Mutating a minibinder against a DUF2268 domain-containing protein

The target was a DUF2268 domain-containing protein from Pseudomonadota.

Target sequence: MSYMKLHILNAQDKLTAQSEWLNNCLTETYTKASILMNLPSLDIIVKAGTQVIPEKGHLGYSPEPGIVYITVDPENPSFCSNPNNSLERMLAHELHHAARWAGPGYGFSLGEAIVSEGLAGHFTLELFGGEPEPWECLDEVEVQSHILLTRKDWDCTDYDHNAWFYGTSNLPRWLGYTLGFNLVTRFLLANPHLRASTLTNVNAEAFKTLFRTEEP

Starting minibinder sequence: DDARRRRQYALYYLRQLLRGYLAARDADGDDDDDDARDAAEAAIEDFYDSSRGILTEDDLESFLSALD

Predicted complex (target, then binder):
């Protein structure tokens, strides 16, 4: 049976006020996810720091299988208030990636990245409900105008990731995230008995034909 | 391959930093928050320095330019 070991690095007393809450919310999130997916056993290491996503107050990072680092900023108002289960949603996102690492992996091609991120985004909604993240909500007109390029480059392993996901060139910011989220949405609508948690081993190829090229 | 996977993990870390910075910037508009940009730049440079042999100078330049 897989399990989680939580390590809160608190020698300098920066996380004492939050340690019980951190332990409870991260352990509960892992437990919920582990009922739904075949997760590896994980060491989750939490430390105080300022290298966080500013709007969230935290940053998750997995440098090798079975390990997740979480930096939290105890002076960041968004971390302290944790709106919409922000920390738990971040962990859920990483846990879906961890489950896929045990199978086909995050992947190396454009299509694999799009699907891996779309599934992880849907898993956060599966666990916590609510609304998609801002990067999953790019305007439909923008998405539609790039579908042919996405299909063309689907198998490309040397694609420009920052251009596709962060808009550093001629592509709109968030395109890859929104594409993945929309493709998984269409897949789940066509397969209402499936969920992101049941798709940890699915190959990205299964999504390649779900593009909508004719919708207004 | 372990080297290819270590590179994926390192890139994922920088992508998380970039995503957070850009999302916050979009929410606040293009306000002159030089402190946030400087912090993101320092975090990217610090991680690159600790990831030599995994990340390239081209990687570093790509992430720094994305802050613009």
């Amino acid at each position: 049976m897989s399990y989680m070991k939580l390590h809160i690095l608190n020698a300098q007393d920066k996380l004492t006020a939050q340690s019980e809450w951190l332990n409870n919310c991260l352990t509960e999130t892992y437990t919920k996810a582990s009922i739904l997916m075949n997760l590896p056993s994980l060491d989750i290491i939490v430390k105080a720091g300022t290298q966080v996503i500013p709007e969230k107050g935290h940053l998750g990072y997995s440098p090798e299988p079975g390990i997740v680092y979480i930096t939290v900023d105890p002076e960041n108002p968004s971390f302290c208030s944790n709106p919409n289960n922000s920390l738990e949603r971040m962990l859920a996102h990483e846990l879906h990636h961890a489950a896929r690492w045990a199978g086909p992996g995050y992947g190396f091609s454009l299509g694999e990245a799009i699907v891996s991120e779309g599934l992880a985004g849907h898993f956060t909604l599966e666990l916590f409900g609510g609304e998609p993240e801002p990067w999953e909500c790019l305007d439909e007109v923008e998405v539609q105008s790039h579908i042919l390029l996405t299909r063309k480059d689907w198998d490309c392993t040397d694609y420009d990731h920052n251009a596709w996901f962060y808009g550093t060139s001629n592509l709109p910011r968030w395109l890859g995230y929104t594409l993945g989220f929309n493709l998984v949405t269409r897949f789940l609508l066509a397969n209402p008995h499936l969920r992101a948690s049941t798709l940890t081993n699915v190959n990205a190829e299964a999504f390649k034909t779900l593009f909508r090229t004719e919708e207004p | 391959d372990d080297a290819r996977r270590r590179r994926q993990y390192a890139l994922y870390y920088l992508r998380q930093l970039l995503r957070g910075y850009l999302a916050a910037r979009d929410a606040d508009g293009d306000d002159d928050d030089d402190d946030a940009r400087d912090a993101a730049e320092a975090a990217i440079e610090d991680f690159y320095d600790s990831s030599r042999g995994i990340l390239t100078e081209d990687d570093l330049e790509s992430f720094l330019s994305a802050l613009d």

Every structure here was computed, and every verdict of better or poorer came from a predicted interface, not from a measured affinity.

The first candidate carried p.Gln16His, in helix 1 of the binder, and was a poorer predicted binder. The starting design therefore remained the reference, meaning the best design so far, on which each new mutation was made and against which it was judged. Histidine replaced a flexible amide with a rigid ring, but neither design could be placed reliably on the target, so no contact explained the difference.

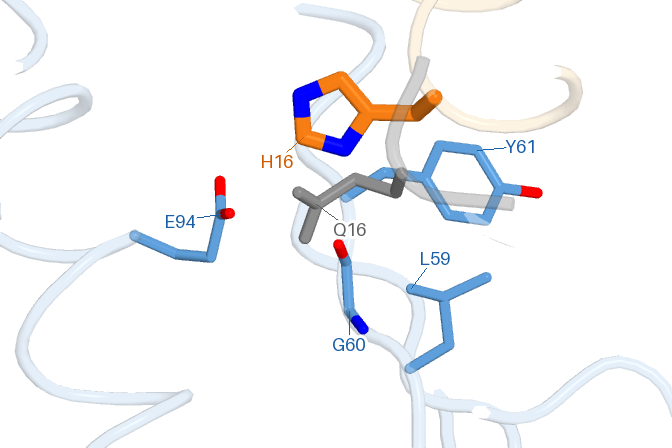
The site of p.Gln16His with target Leu59, Gly60, Tyr61 and Glu94, showing the old side chain in gray, the new one in orange and target residues in blue. Throughout, dashed lines are the polar contacts of just the one model drawn; only those that persist from model to model count as bonds in the text.

With p.Leu22Asp, also in helix 1, computed binding went down, and leucine was retained. The binding geometry was uncertain before and after. Exchanging a hydrophobic side chain for a short, charged one may have removed useful nonpolar surface, though that was an inference from chemistry alone.

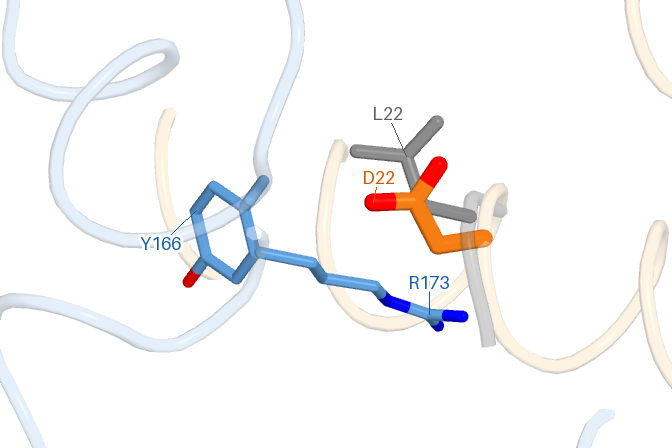
The site of p.Leu22Asp with target Tyr166 and Arg173, the old binder overlaid on the new pose.

The mutation p.Arg5Met, near the start of helix 1, left predicted affinity about the same and was not adopted. Methionine removed a positive charge while keeping a long, flexible side chain. Neither version settled into a trustworthy pose, so there were no contacts to compare.

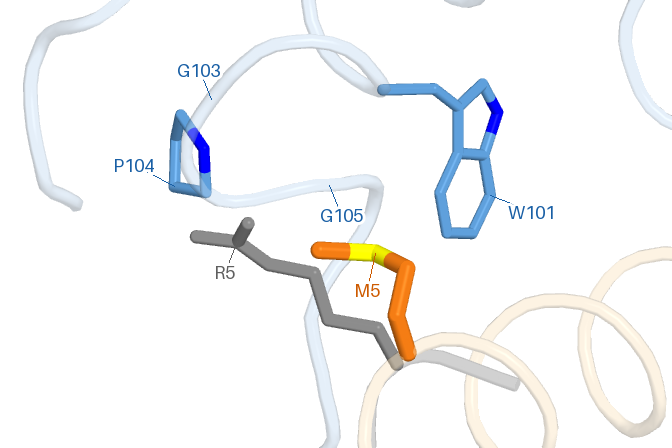
The site of p.Arg5Met with target Trp101, Gly103, Pro104 and Gly105, the old binder overlaid on the new pose.

Further along helix 1, p.Arg19Asn was disfavored by the calculation, and arginine stayed. Asparagine has neither the reach nor the charge of arginine. Either might have mattered, but both models were too uncertain to say.

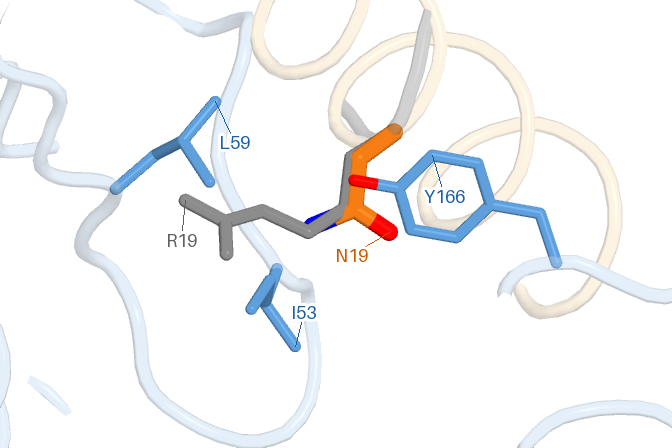
The site of p.Arg19Asn with target Ile53, Leu59 and Tyr166, the old binder superposed on the new pose.

At the neighboring position, p.Leu18Ser made predicted affinity fall and was discarded. A small polar group took the place of a hydrophobic one, which suggested a cost in packing, although the binder still had no dependable placement in which to check this.

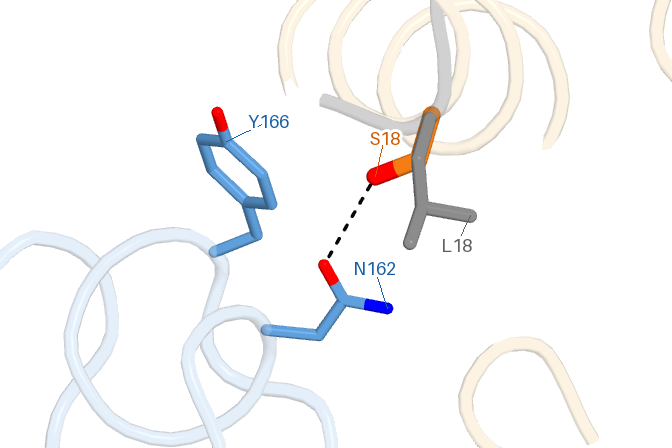
The site of p.Leu18Ser with target Asn162 and Tyr166, the old binder superposed on the new pose.

The candidate with p.Ala23Val, in helix 1, was a better predicted binder and became the reference. Whereas the alanine version had no well-defined position on the target, this one did, with Val23 resting against target Trp135 and Trp174. Tryptophan rings offer broad nonpolar faces, and the extra methyl groups of valine plausibly reached surface that alanine was too short to cover.

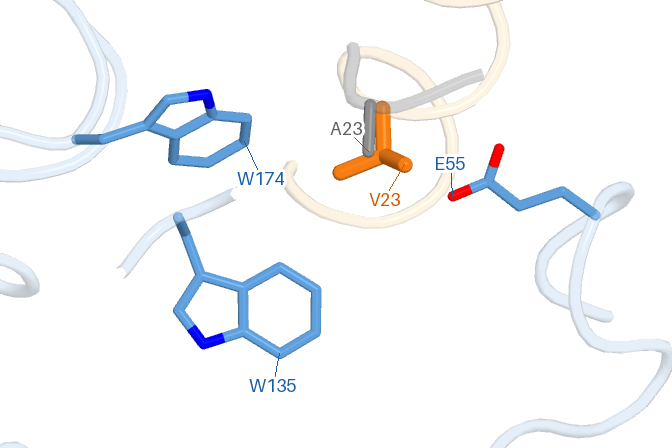
The site of p.Ala23Val with target Glu55, Trp135 and Trp174.

On that background, p.Tyr13Phe in helix 1 caused the modelled interface to deteriorate, so tyrosine was kept. Binder Tyr13 had lain against target Leu59 and Tyr61, both strand residues, and with phenylalanine the pose became uncertain again. Only the hydroxyl had been removed, which implied a role for it that those packing contacts did not explain.

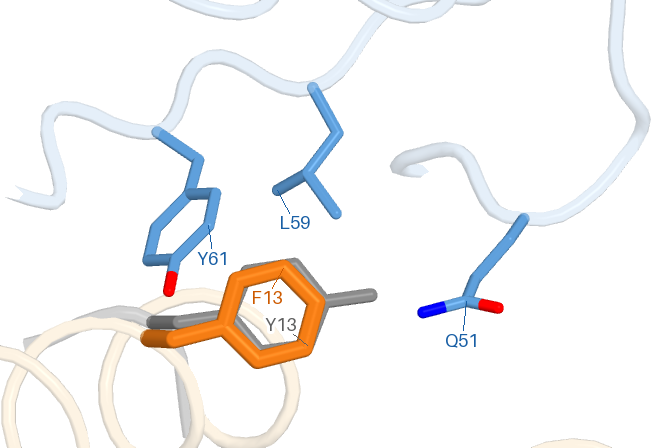
The site of p.Tyr13Phe with target Gln51, Leu59 and Tyr61.

In helix 2, p.Ala39Ser made no appreciable difference to computed binding and was not carried forward. Neither alanine nor serine touched the target consistently, so the added hydroxyl presumably had nothing to offer the interface.

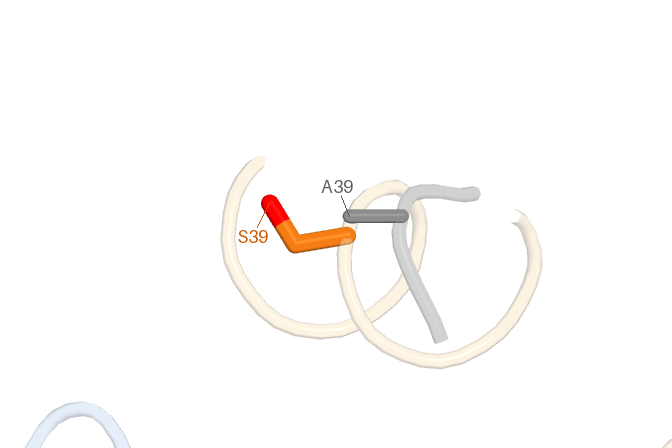
The site of p.Ala39Ser, with no target residue near enough to be drawn.

Back in helix 1, p.Tyr21Phe came out about level with the reference in the calculation, and the reference stood. Neither ring had a lasting contact with the target. Elsewhere, binder Leu17 gained contact with target Gln51, while binder Arg19 lost a hydrogen bond to target Tyr177. The same substitution that had been costly at position 13 was thus tolerated at a position away from the target.

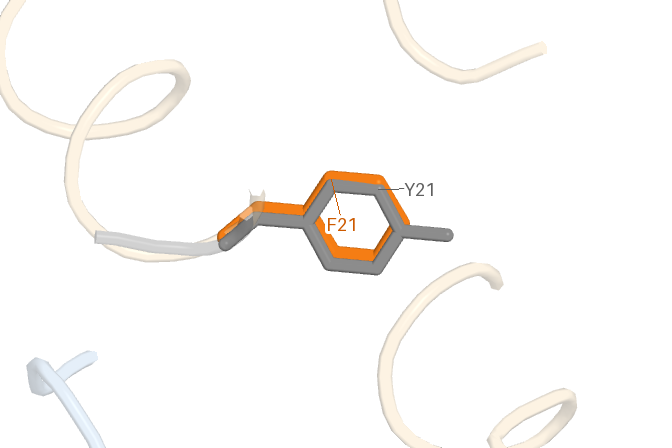
The site of p.Tyr21Phe, with no target residue close enough to appear.

With p.Leu22Phe in helix 1, the modelled interface improved, and the mutation joined Val23 in the reference. Leucine had touched target Tyr166, Arg173 and Trp174. Phenylalanine kept these partners and also reached Thr168. Nearby, binder Asp26 gained a hydrogen bond to target Trp174 and binder Ala27 met target Glu55, although the hydrogen bond from binder Arg19 to target Tyr177 disappeared. A larger, flat hydrophobe probably suited this patch of aromatic rings and arginine. That reading also fitted the poorer result with aspartate, for which a neighboring positive charge had apparently not been enough.

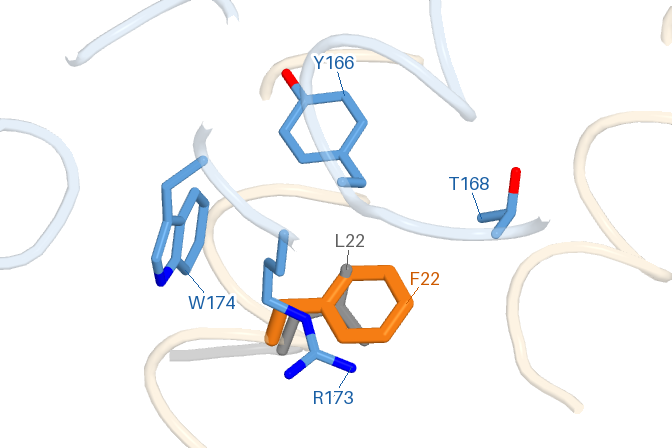
The site of p.Leu22Phe with target Tyr166, Thr168, Arg173 and Trp174.

The helix 1 mutation p.Tyr13Ile gave a far poorer predicted binder and was dropped. In the current reference, Tyr13 hydrogen-bonded to target Gln51 and leaned on target Tyr61. Isoleucine still touched Tyr61 but could not make the hydrogen bond, and binder Gln8 also lost contact with target Trp101. Together with the phenylalanine result, this suggested that the position favored a ring with a polar tip, although the two substitutions were made on different references.

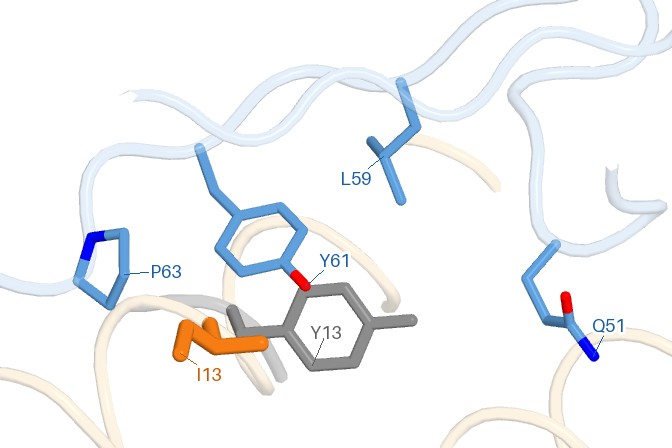
The site of p.Tyr13Ile with target Gln51, Leu59, Tyr61 and Pro63.

When p.Arg15Trp was introduced in the middle of helix 1, predicted affinity rose sharply, and this candidate became the reference. Arginine had lain against target His161 and Tyr166, with a backbone hydrogen bond to Tyr166. Tryptophan preserved all of that and added contact with target Tyr106. The neighbors adjusted too: binder Gln8 exchanged target Trp101 for Tyr106, and binder Tyr12 gained packing against target Tyr61 and Trp101. The broad, rigid indole probably filled the space among the target's rings better than a flexible, charged chain, and may have helped seat the adjacent turn of the helix.

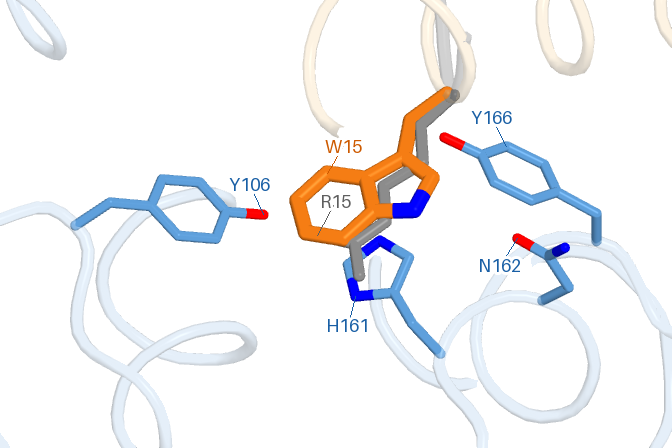
The site of p.Arg15Trp with target Tyr106, His161, Asn162 and Tyr166.

At the same position, p.Trp15Thr sent computed binding steeply down, and tryptophan was retained. In place of a defined fit against target Tyr106, His161 and Tyr166, there was no longer a reliable pose at all. Threonine was probably much too short to span those residues, and its branching next to the backbone also tends to suit helices poorly.

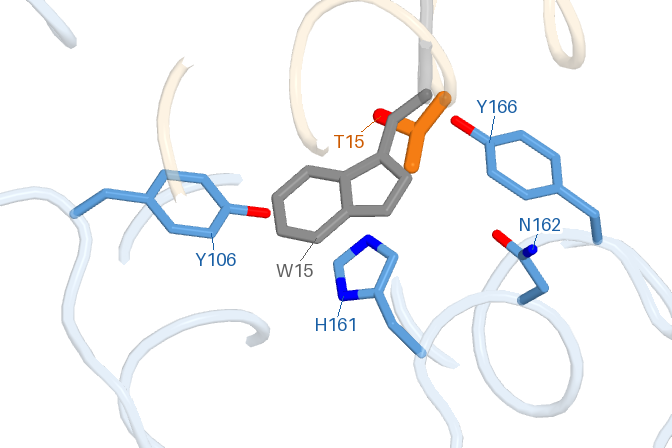
The site of p.Trp15Thr with target Tyr106, His161, Asn162 and Tyr166.

In helix 3, p.Phe63Tyr was neither favored nor disfavored by the calculation and was not kept. Both rings touched target Asn162, and tyrosine added a hydrogen bond to it. A new hydrogen bond often only replaces one made to water, which may be why this one brought no clear gain.

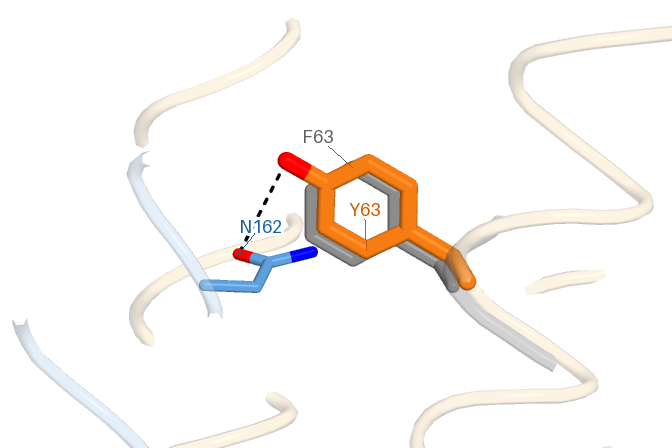
The site of p.Phe63Tyr with target Asn162.

The candidate carrying p.Leu18Ala, in helix 1, was a poorer predicted binder, leaving the reference unchanged. Leucine had contacted target Asn162 and Tyr166, whereas alanine reached only Tyr166. Binder Gln16 gained hydrogen bonds to target Glu94 and the backbone of Gly60, but these evidently did not compensate. Since serine had also been disfavored here, the likely requirement was enough hydrophobic bulk to cover the patch.

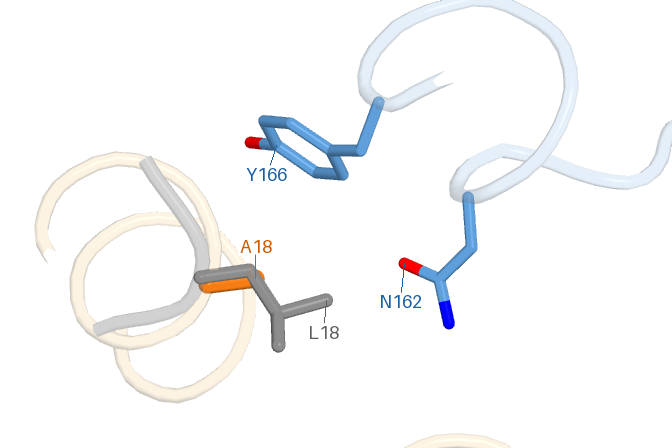
The site of p.Leu18Ala with target Asn162 and Tyr166.

With p.Val23Met in helix 1, predicted affinity held roughly steady, and valine stayed. By now Val23 touched target Ile53, Glu55, Trp135 and Trp174. Methionine traded Glu55 for Pro134 and kept the rest, while binder Asp26 gained packing against target Arg173. The site appeared to accept nonpolar side chains of different shapes, provided they reached the tryptophans.

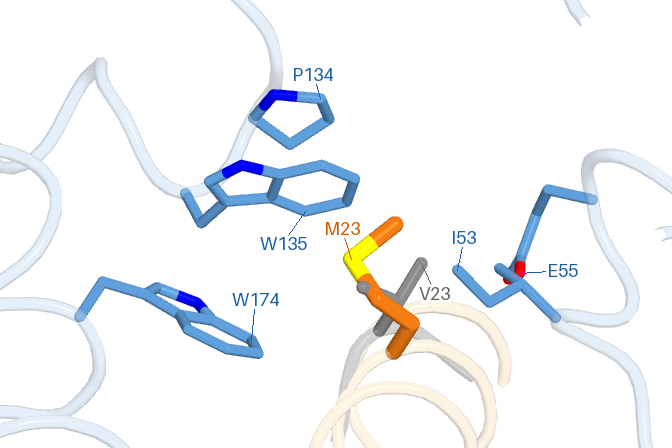
The site of p.Val23Met with target Ile53, Glu55, Pro134, Trp135 and Trp174.

Near the start of helix 1, p.Arg4Leu left computed binding essentially unchanged and was not adopted. Both side chains rested on target Phe108, which suggested that the contact did not depend on the charge of arginine.

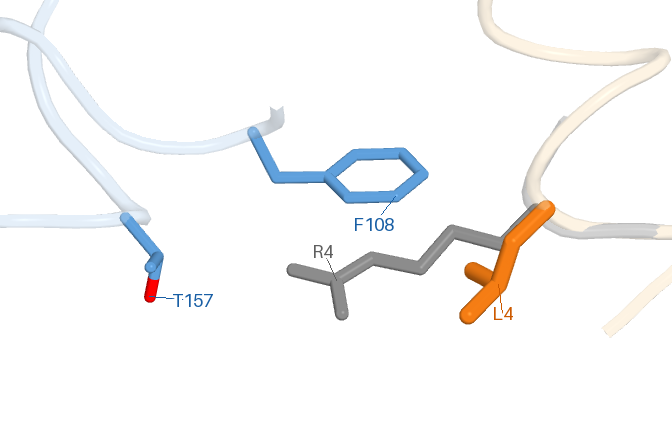
The site of p.Arg4Leu with target Phe108 and Thr157.

The best design overall combined p.Ala23Val, p.Leu22Phe and p.Arg15Trp. It was a far better predicted binder than the starting design, and its interface was modelled with confidence.

Final sequence: DDARRRRQYALYYLWQLLRGYFVARDADGDDDDDDARDAAEAAIEDFYDSSRGILTEDDLESFLSALD

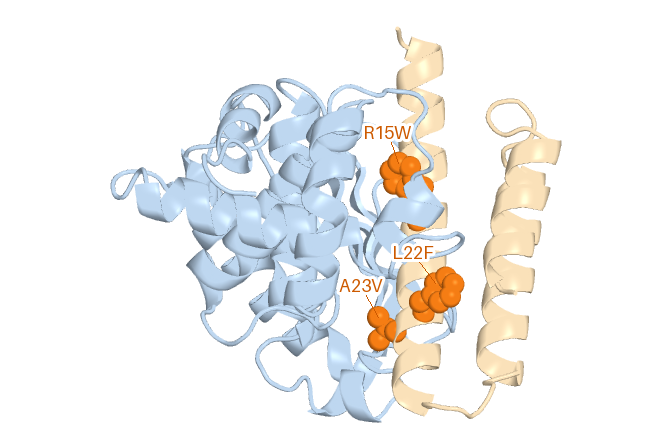
The whole final complex, with the target in pale blue, the binder in pale orange and the side chains that differ from the start as orange spheres.

For this target, the predictions favored a binder that laid one helix, rich in aromatic and other nonpolar side chains, along a surface lined with tyrosines and tryptophans. They preferred tryptophan at binder position 15, against target Tyr106, His161 and Tyr166, and phenylalanine at position 22, against target Tyr166, Thr168, Arg173 and Trp174. Position 23 did best with a hydrophobe larger than alanine, either valine or methionine, against target Trp135 and Trp174. Leucine was preferred at position 18, beside target Asn162 and Tyr166, and tyrosine at position 13, beside target Tyr61.

Binder Gln16, on target Leu59, and Arg19, lying among target Trp135, Tyr166, Trp174 and Tyr177, were each favored over the single alternative tried, though before the pose was well defined. The final model also had binder Tyr12 hydrogen-bonded to target Glu94 and His97, binder Tyr9 against the target's Ser62 to Pro65 loop and Trp101, and binder Asp26 in a salt bridge with target Arg173. Binder Arg25 sat close to that same arginine, a possible source of repulsion. Positions 9, 12, 25 and 26 were never mutated, so their importance remained untested.

The predictions argued against small or small polar residues at binder positions 15, 18 and 22, against shortening Arg19 to asparagine, and against removing the hydroxyl or ring of Tyr13. The substitutions tried at positions 4, 5, 21, 39 and 63 made little difference, and added hydrogen bonds did not guarantee a gain. Every computed improvement came from presenting more nonpolar surface on helix 1 where it faced the target's aromatic rings.